The target is an RNA polymerase sigma-70 region 2 domain-containing protein from a Verrucomicrobiota bacterium, possibly a single domain of it: MHTEATAAQPDVSELDLVKRCQQGDTTAFDELVTRYRTRIFGMIYNMVHNEQDAWDLAQDSFVKAWKSINRFRGKSSFYTRIYRIVMNVTIDWLRKKQVKGAGTEFGYERDDRLAAQETG

The starting binder is a nanobody, numbered sequentially along its chain: QVQLVESGGGLVQPGGRLRLSCAASGFTFSSYFFQWYRQSPGTERELVAAIFPDGSSTDYGDSVKGRFTISRDNAKTTVYLEMNSLKPEDTATYYCSAVNIEGFYWGRGTQVTVSS

Modelled complex:
Amino acid sequence: MHTEATAAQPDVSELDLVKRCQQGDTTAFDELVTRYRTRIFGMIYNMVHNEQDAWDLAQDSFVKAWKSINRFRGKSSFYTRIYRIVMNVTIDWLRKKQVKGAGTEFGYERDDRLAAQETG
Amino acid sequence: QVQLVESGGGLVQPGGRLRLSCAASGFTFSSYFFQWYRQSPGTERELVAAIFPDGSSTDYGDSVKGRFTISRDNAKTTVYLEMNSLKPEDTATYYCSAVNIEGFYWGRGTQVTVSS
Repeated sequence: MHTEATAAQPDVSELDLVKRCQQGDTTAFDELVTRYRTRIFGMIYNMVHNEQDAWDLAQDSFVKAWKSINRFRGKSSFYTRIYRIVMNVTIDWLRKKQVKGAGTEFGYERDDRLAAQETG
Repeated sequence: QVQLVESGGGLVQPGGRLRLSCAASGFTFSSYFFQWYRQSPGTERELVAAIFPDGSSTDYGDSVKGRFTISRDNAKTTVYLEMNSLKPEDTATYYCSAVNIEGFYWGRGTQVTVSS
């Protein structure tokens, strides 16, 4: 075992960060946010197709993760926890946003443009 | 590679039922969140249901809650959508989606038509 102070230790380092968060260490939580924010943003963006909304939902998700960190008793990593929160937050937002909109929704996120770019 | 293949769609009368399947391959199934989305012509895709990797939690769109059930079988690498009490407004192409930090994938869809 070498010095681990600066080395990227995937699972072990993340477990340590979570334990520190549970002790109130906000610096440890900032590190977890740094590790996940871009990927979490990308996940949400693929569901909501709006940069500002995706960033807002990501921030809300991290806030909720912090508030519930003391209840984390995981065999699984912070991954599983943040994914659950992200999906819940994003699904809830999508439900609140889903209204019967007649043709006005055609003008903004028309699938003829977005489908051509993102359809695989 | 990665594949998500939906099946089980078809024509059904109002009040009927269908079971959709989403067979997944090319990635570690058990680490992915799965969702069903649907889309009618001229509309945006609508979230229908979502299920966590271990099946511990599910969520549903308001229009289908109580009528649809999502489930997963990690051994068969397949996600299901049990649709009951089908209505004409459930007519759509249904898409399976898989998400985690490593990937985001869509299936090609299966058509569900509920006609009187």

The site is mostly helical, spanning target Y36 to H49 and Y79 to V99, and mixes hydrophobic side chains with arginines. At the outset, the binder's CDR1 lies against target Y83, R84 and M87, its CDR2 against R84, N88, I91 and R95, and its CDR3 against R39, M43, N46, M47, Y79 and Y83. All structures, and every gain, loss or lack of change described here, come from computation rather than measurement. Each step mutates the incumbent, the best binder so far, and is compared with it.

F33Q + A50Y + N100L is predicted to weaken binding, and the starting design stays. Originally, binder F33 rests on target Y83, R84 and M87, A50 on I91, and N100 on Y83. The variant cannot be placed reliably, so its contacts offer no explanation.

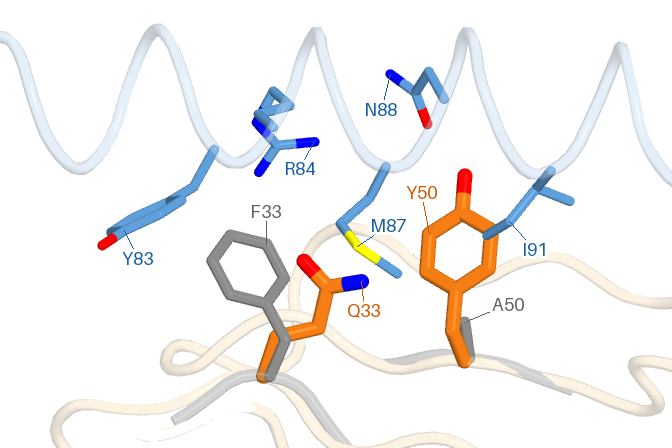
F33Q + A50Y, laid onto the earlier pose near target Y83, R84, M87 and I91, with old side chains gray, new ones orange and target residues blue. The close-ups each come from a single predicted structure, whose polar contacts are dashed; the description keeps to bonds found in a majority of the models.

Q35I + E102D + F104H is expected to help and becomes the incumbent. In CDR1, Q35 only grazed target M47 and M87, whereas I35 packs against I91. In CDR3, E102 had no stable partner, but the shorter D102 forms a salt bridge with target R39 and a hydrogen bond to Y79. H104 keeps the phenylalanine's contacts with target N46 and M47. The pose shifts, and binder D54 pairs with target R84. Better charge pairing may contribute, though no mutation is isolated.

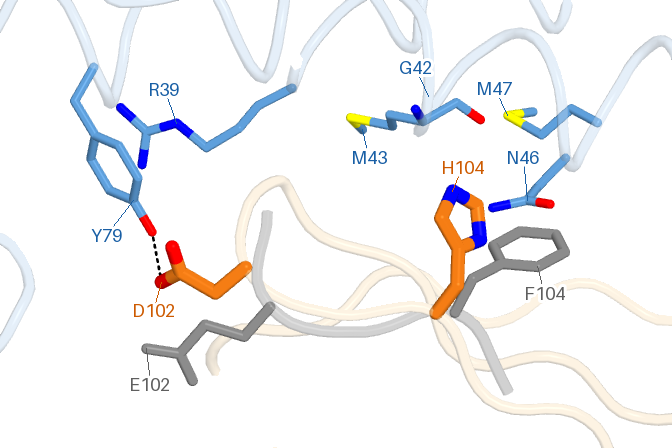
F104H + E102D beside target R39, N46, M47 and Y79.

I35Q + I101K + H104K underperforms badly in silico. Binder I35 had contacted target I91, I101 had lain among Y36, R39, I40 and Y79, and H104 against N46 and M47. No dependable pose emerges, although lysine would plausibly suit neither these largely nonpolar surroundings nor the nearby arginine.

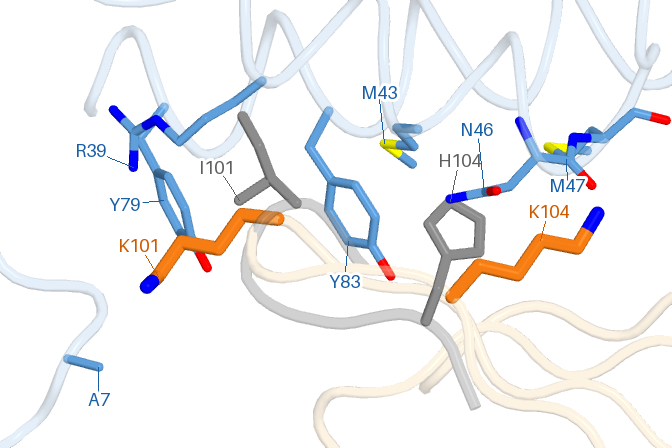
I101K + H104K, laid onto the earlier pose near target R39, M43, N46 and Y79.

For F33W + F52D, the predicted effect is strongly positive, and both mutations are carried forward. W33 retains the backbone hydrogen bond to target Y83 and the packing on Y83 and M87, while its larger ring also reaches I91. In CDR2, F52 had leaned on target R84 and N88; D52 instead forms a salt bridge with R84, which binder D54 gives up. As the pose shifts, binder I101 gains target Y83. Wider packing and a complementary charge could both matter.

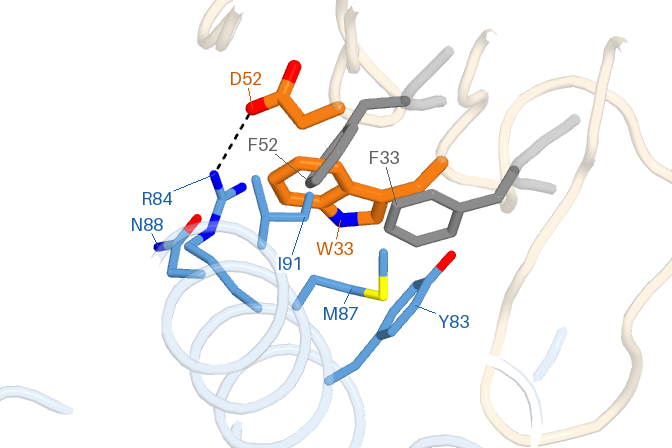
F33W + F52D among target Y83, R84, M87, N88 and I91.

A50M + D59Y is computed to be highly unfavorable. Both CDR2 positions still touch target I91, but Y59 merely packs against R95 where the aspartate formed a salt bridge. The binder moves, and framework E46 and L47 lose their hold on target Q98. Added bulk may displace this edge of the interface.

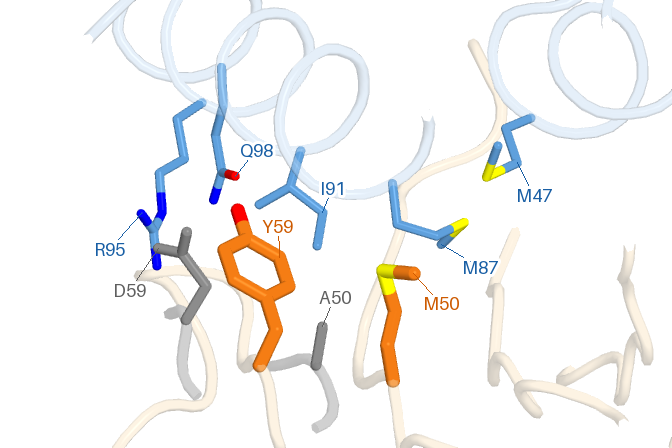
D59Y + A50M near target I91, R95 and Q98.

I35Q + D102E is expected to hurt considerably. Position 35, by now only brushing the target, remains marginal as glutamine. E102 loses the aspartate's links to target R39 and Y79, and binder W33 slides from I91 toward R84. Since the charge is unchanged, side-chain length may matter at 102.

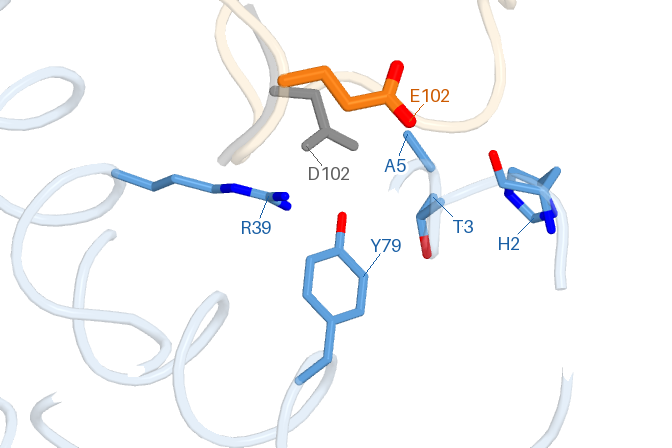
D102E near target R39 and Y79.

W33L alone is predicted to weaken binding sharply. Tryptophan spanned target Y83, M87 and I91, while leucine reaches only Y83. In the shifted pose, binder P53 meets Y83, but the backbone hydrogen bonds from positions 31 and 33 disappear. Hydrophobicity without a broad ring seems insufficient.

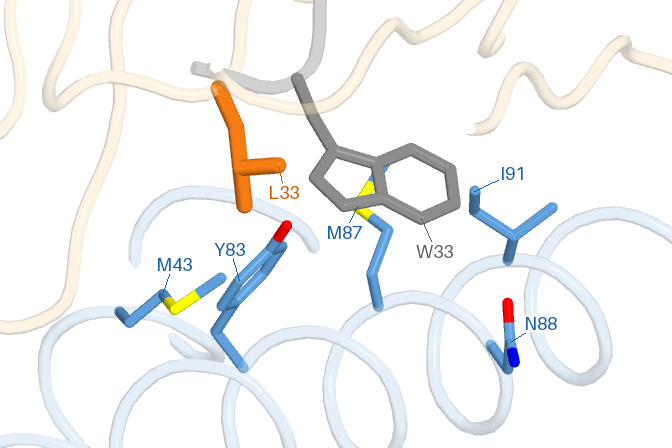
W33L facing target Y83, M87 and I91.

The predicted effect of V99F is strongly negative. This CDR3 valine fits against target M43 and M87 and makes a backbone hydrogen bond to Y83. With phenylalanine the pose is uncertain, perhaps because the ring needs more room than the methionines leave.

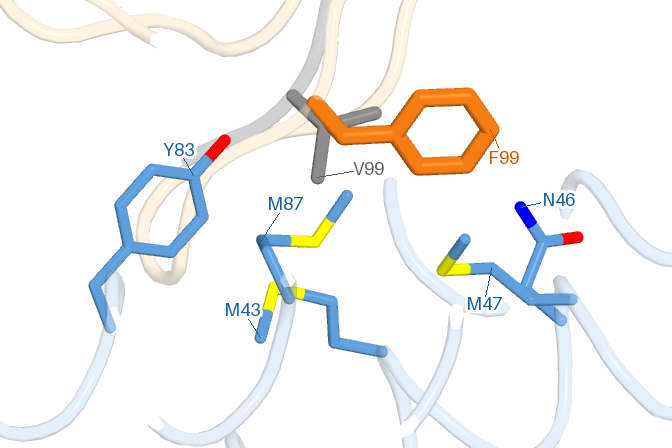
V99F beside target M43, Y83 and M87.

Y32F + D52V falls far short of the incumbent in silico. Either ring at CDR1 position 32 scarcely meets target Y83. V52, however, has no lasting contact, making the lost salt bridge to target R84 the likelier cause.

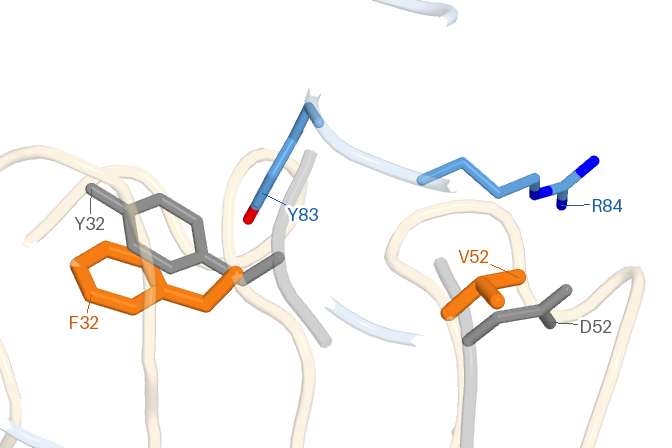
D52V + Y32F near target Y83 and R84.

Y32D + I101L + D102Y is computed to be very unfavorable. Position 32 stays peripheral. L101 keeps target Y79 and Y83 and picks up A8, but leaves Y36, R39 and I40, while Y102 replaces the bonds to R39 and Y79 with nothing stable. Binder S31 and N100 also release target Y83 as the pose moves, so the cost may be shared.

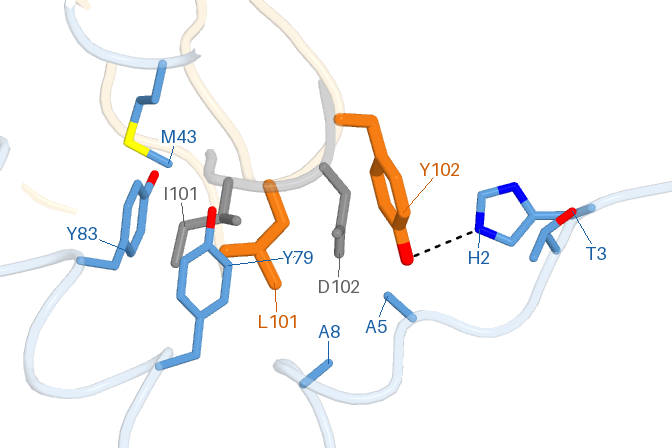
I101L + D102Y near target A8, Y79 and Y83.

D52Y is expected to hurt greatly. The tyrosine packs on target R84 and hydrogen-bonds to N88, and binder L47 gains target L94, but the salt bridge is gone. This single mutation suggests that neutral contacts are a poor substitute for a charge opposite R84.

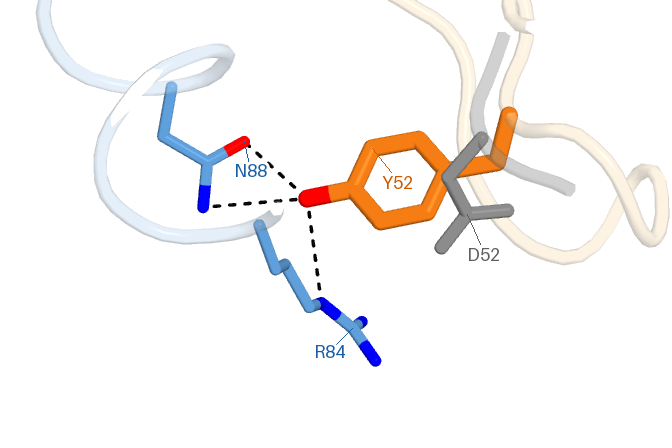
D52Y against target R84 and N88.

W33F + V99F is predicted to weaken binding severely. It alters two binder residues that shared target Y83 and M87, and yields no trustworthy pose. V99F was similarly disruptive alone, so little can be concluded about F33.

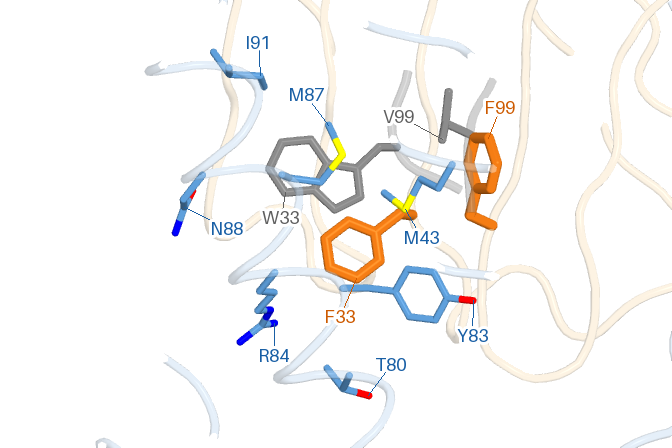
W33F + V99F around target M43, Y83, M87 and I91.

D52F + I101F underperforms by a wide margin in silico. F52 only skims target R84 and N88, with no salt bridge. F101 trades target Y36 and R39 for M43 and I82, keeping I40, Y79 and Y83, and binder D102 loses its hydrogen bond to Y79. The lost charge at 52 could suffice to explain the result.

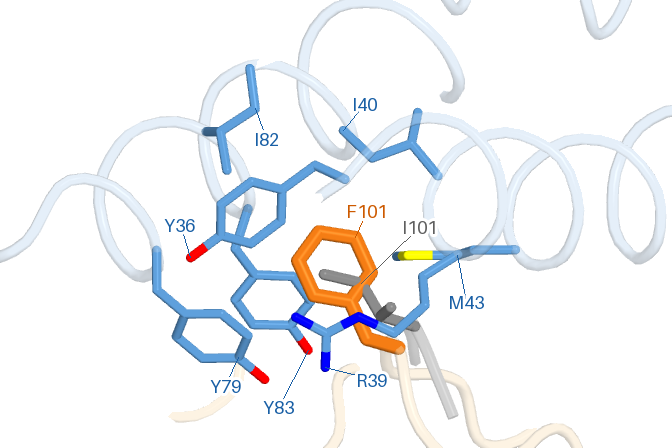
I101F among target Y36, R39, I40, M43, Y79, I82 and Y83.

For S31F + W33I + I101Q, the predicted effect is large and negative. In a different pose, F31 lacks the serine's backbone hydrogen bond to target Y83, and I33 lies on Y79 and Y83, away from M87 and I91. Q101 exchanges the isoleucine's extensive packing for a backbone hydrogen bond to target R39. Both hydrophobic anchors appear compromised.

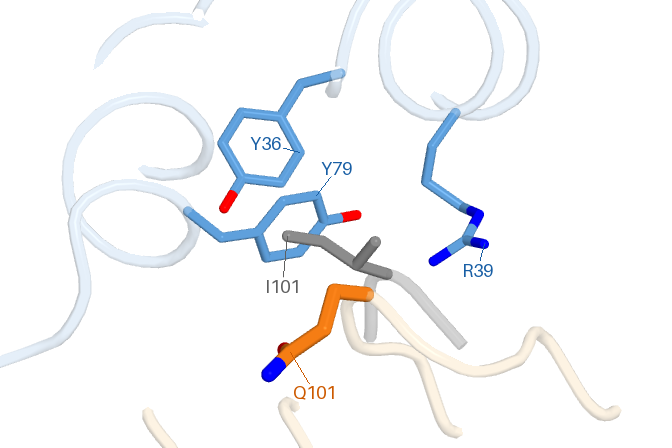
I101Q near target Y36, R39 and Y79, with the old binder laid onto the new pose.

N100A is predicted to strengthen binding and joins the incumbent. This CDR3 position packs on target Y83 before and after. With a shift in pose, binder L47 gains target L94, but D102 loses its hydrogen bond to Y79 and D59 approaches the like-charged target D92. These contacts do not clearly explain the gain; a methyl group may simply fit the ring better than an amide.

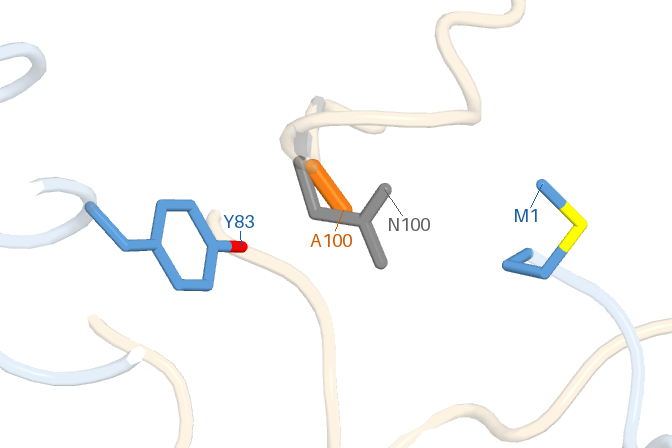
N100A beside target Y83, with the old binder laid onto the new pose.

W33Y + I35Q + H104Y is computed to be markedly unfavorable. Y33 keeps its packing on target Y83 and M87 but loses I91 and the backbone hydrogen bond. Q35 makes only glancing contact, and Y104 retains target N46 but not M43. The shift also separates binder A100 from target Y83 and brings binder K65 near target R95, a possible repulsion.

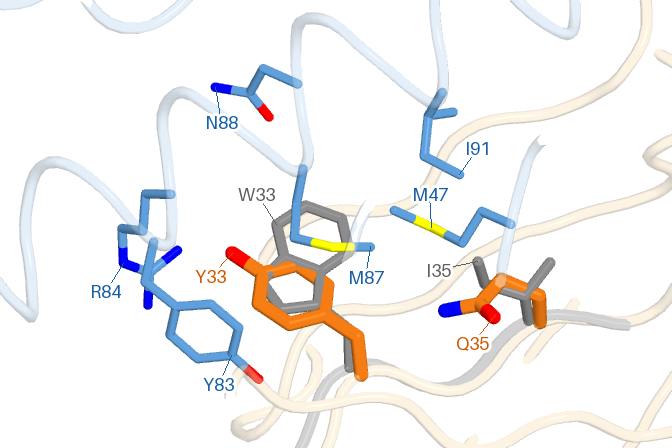
W33Y + I35Q near target M47, Y83, M87 and I91.

The best design overall carries F33W + Q35I + F52D + N100A + E102D + F104H, has a confidently modelled interface, and far outperforms the start in silico: QVQLVESGGGLVQPGGRLRLSCAASGFTFSSYWFIWYRQSPGTERELVAAIDPDGSSTDYGDSVKGRFTISRDNAKTTVYLEMNSLKPEDTATYYCSAVAIDGHYWGRGTQVTVSS

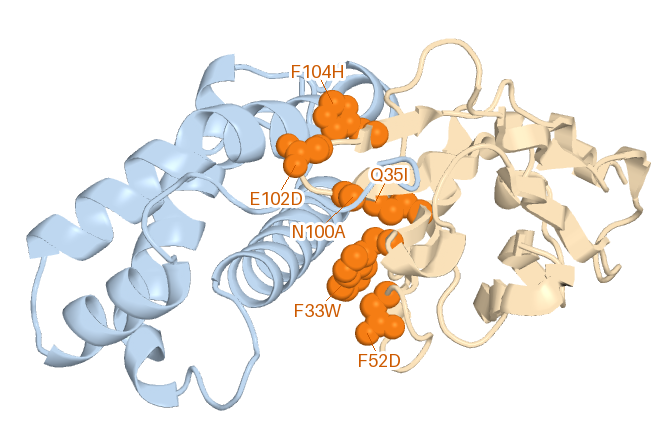
The final complex, with the target pale blue, the binder pale orange and side chains that differ from the start as orange spheres.

The predictions favor a hydrophobic center flanked by acidic residues. At the center, they prefer tryptophan at binder position 33 across target Y83, M87 and I91, a compact valine at 99 against the methionines, and alanine at 100. Isoleucine at 101 covers the patch around target Y36, I40 and Y79, and backbone hydrogen bonds from binder 31, 33 and 99 engage target Y83. On the flanks, aspartates at binder 52 and 102 meet target R84 and R39, while framework E46 and L47 hold target Q98. The preferences for binder I35, A50, D59, I101, D102 and H104 are less certain, since these were only changed alongside other residues.

The predictions most clearly disfavor leucine at binder 33, phenylalanine at 99 and a neutral residue at 52. More tentatively, they argue against added bulk at 50 and 59, polar or basic side chains at 101, and anything longer than aspartate at 102.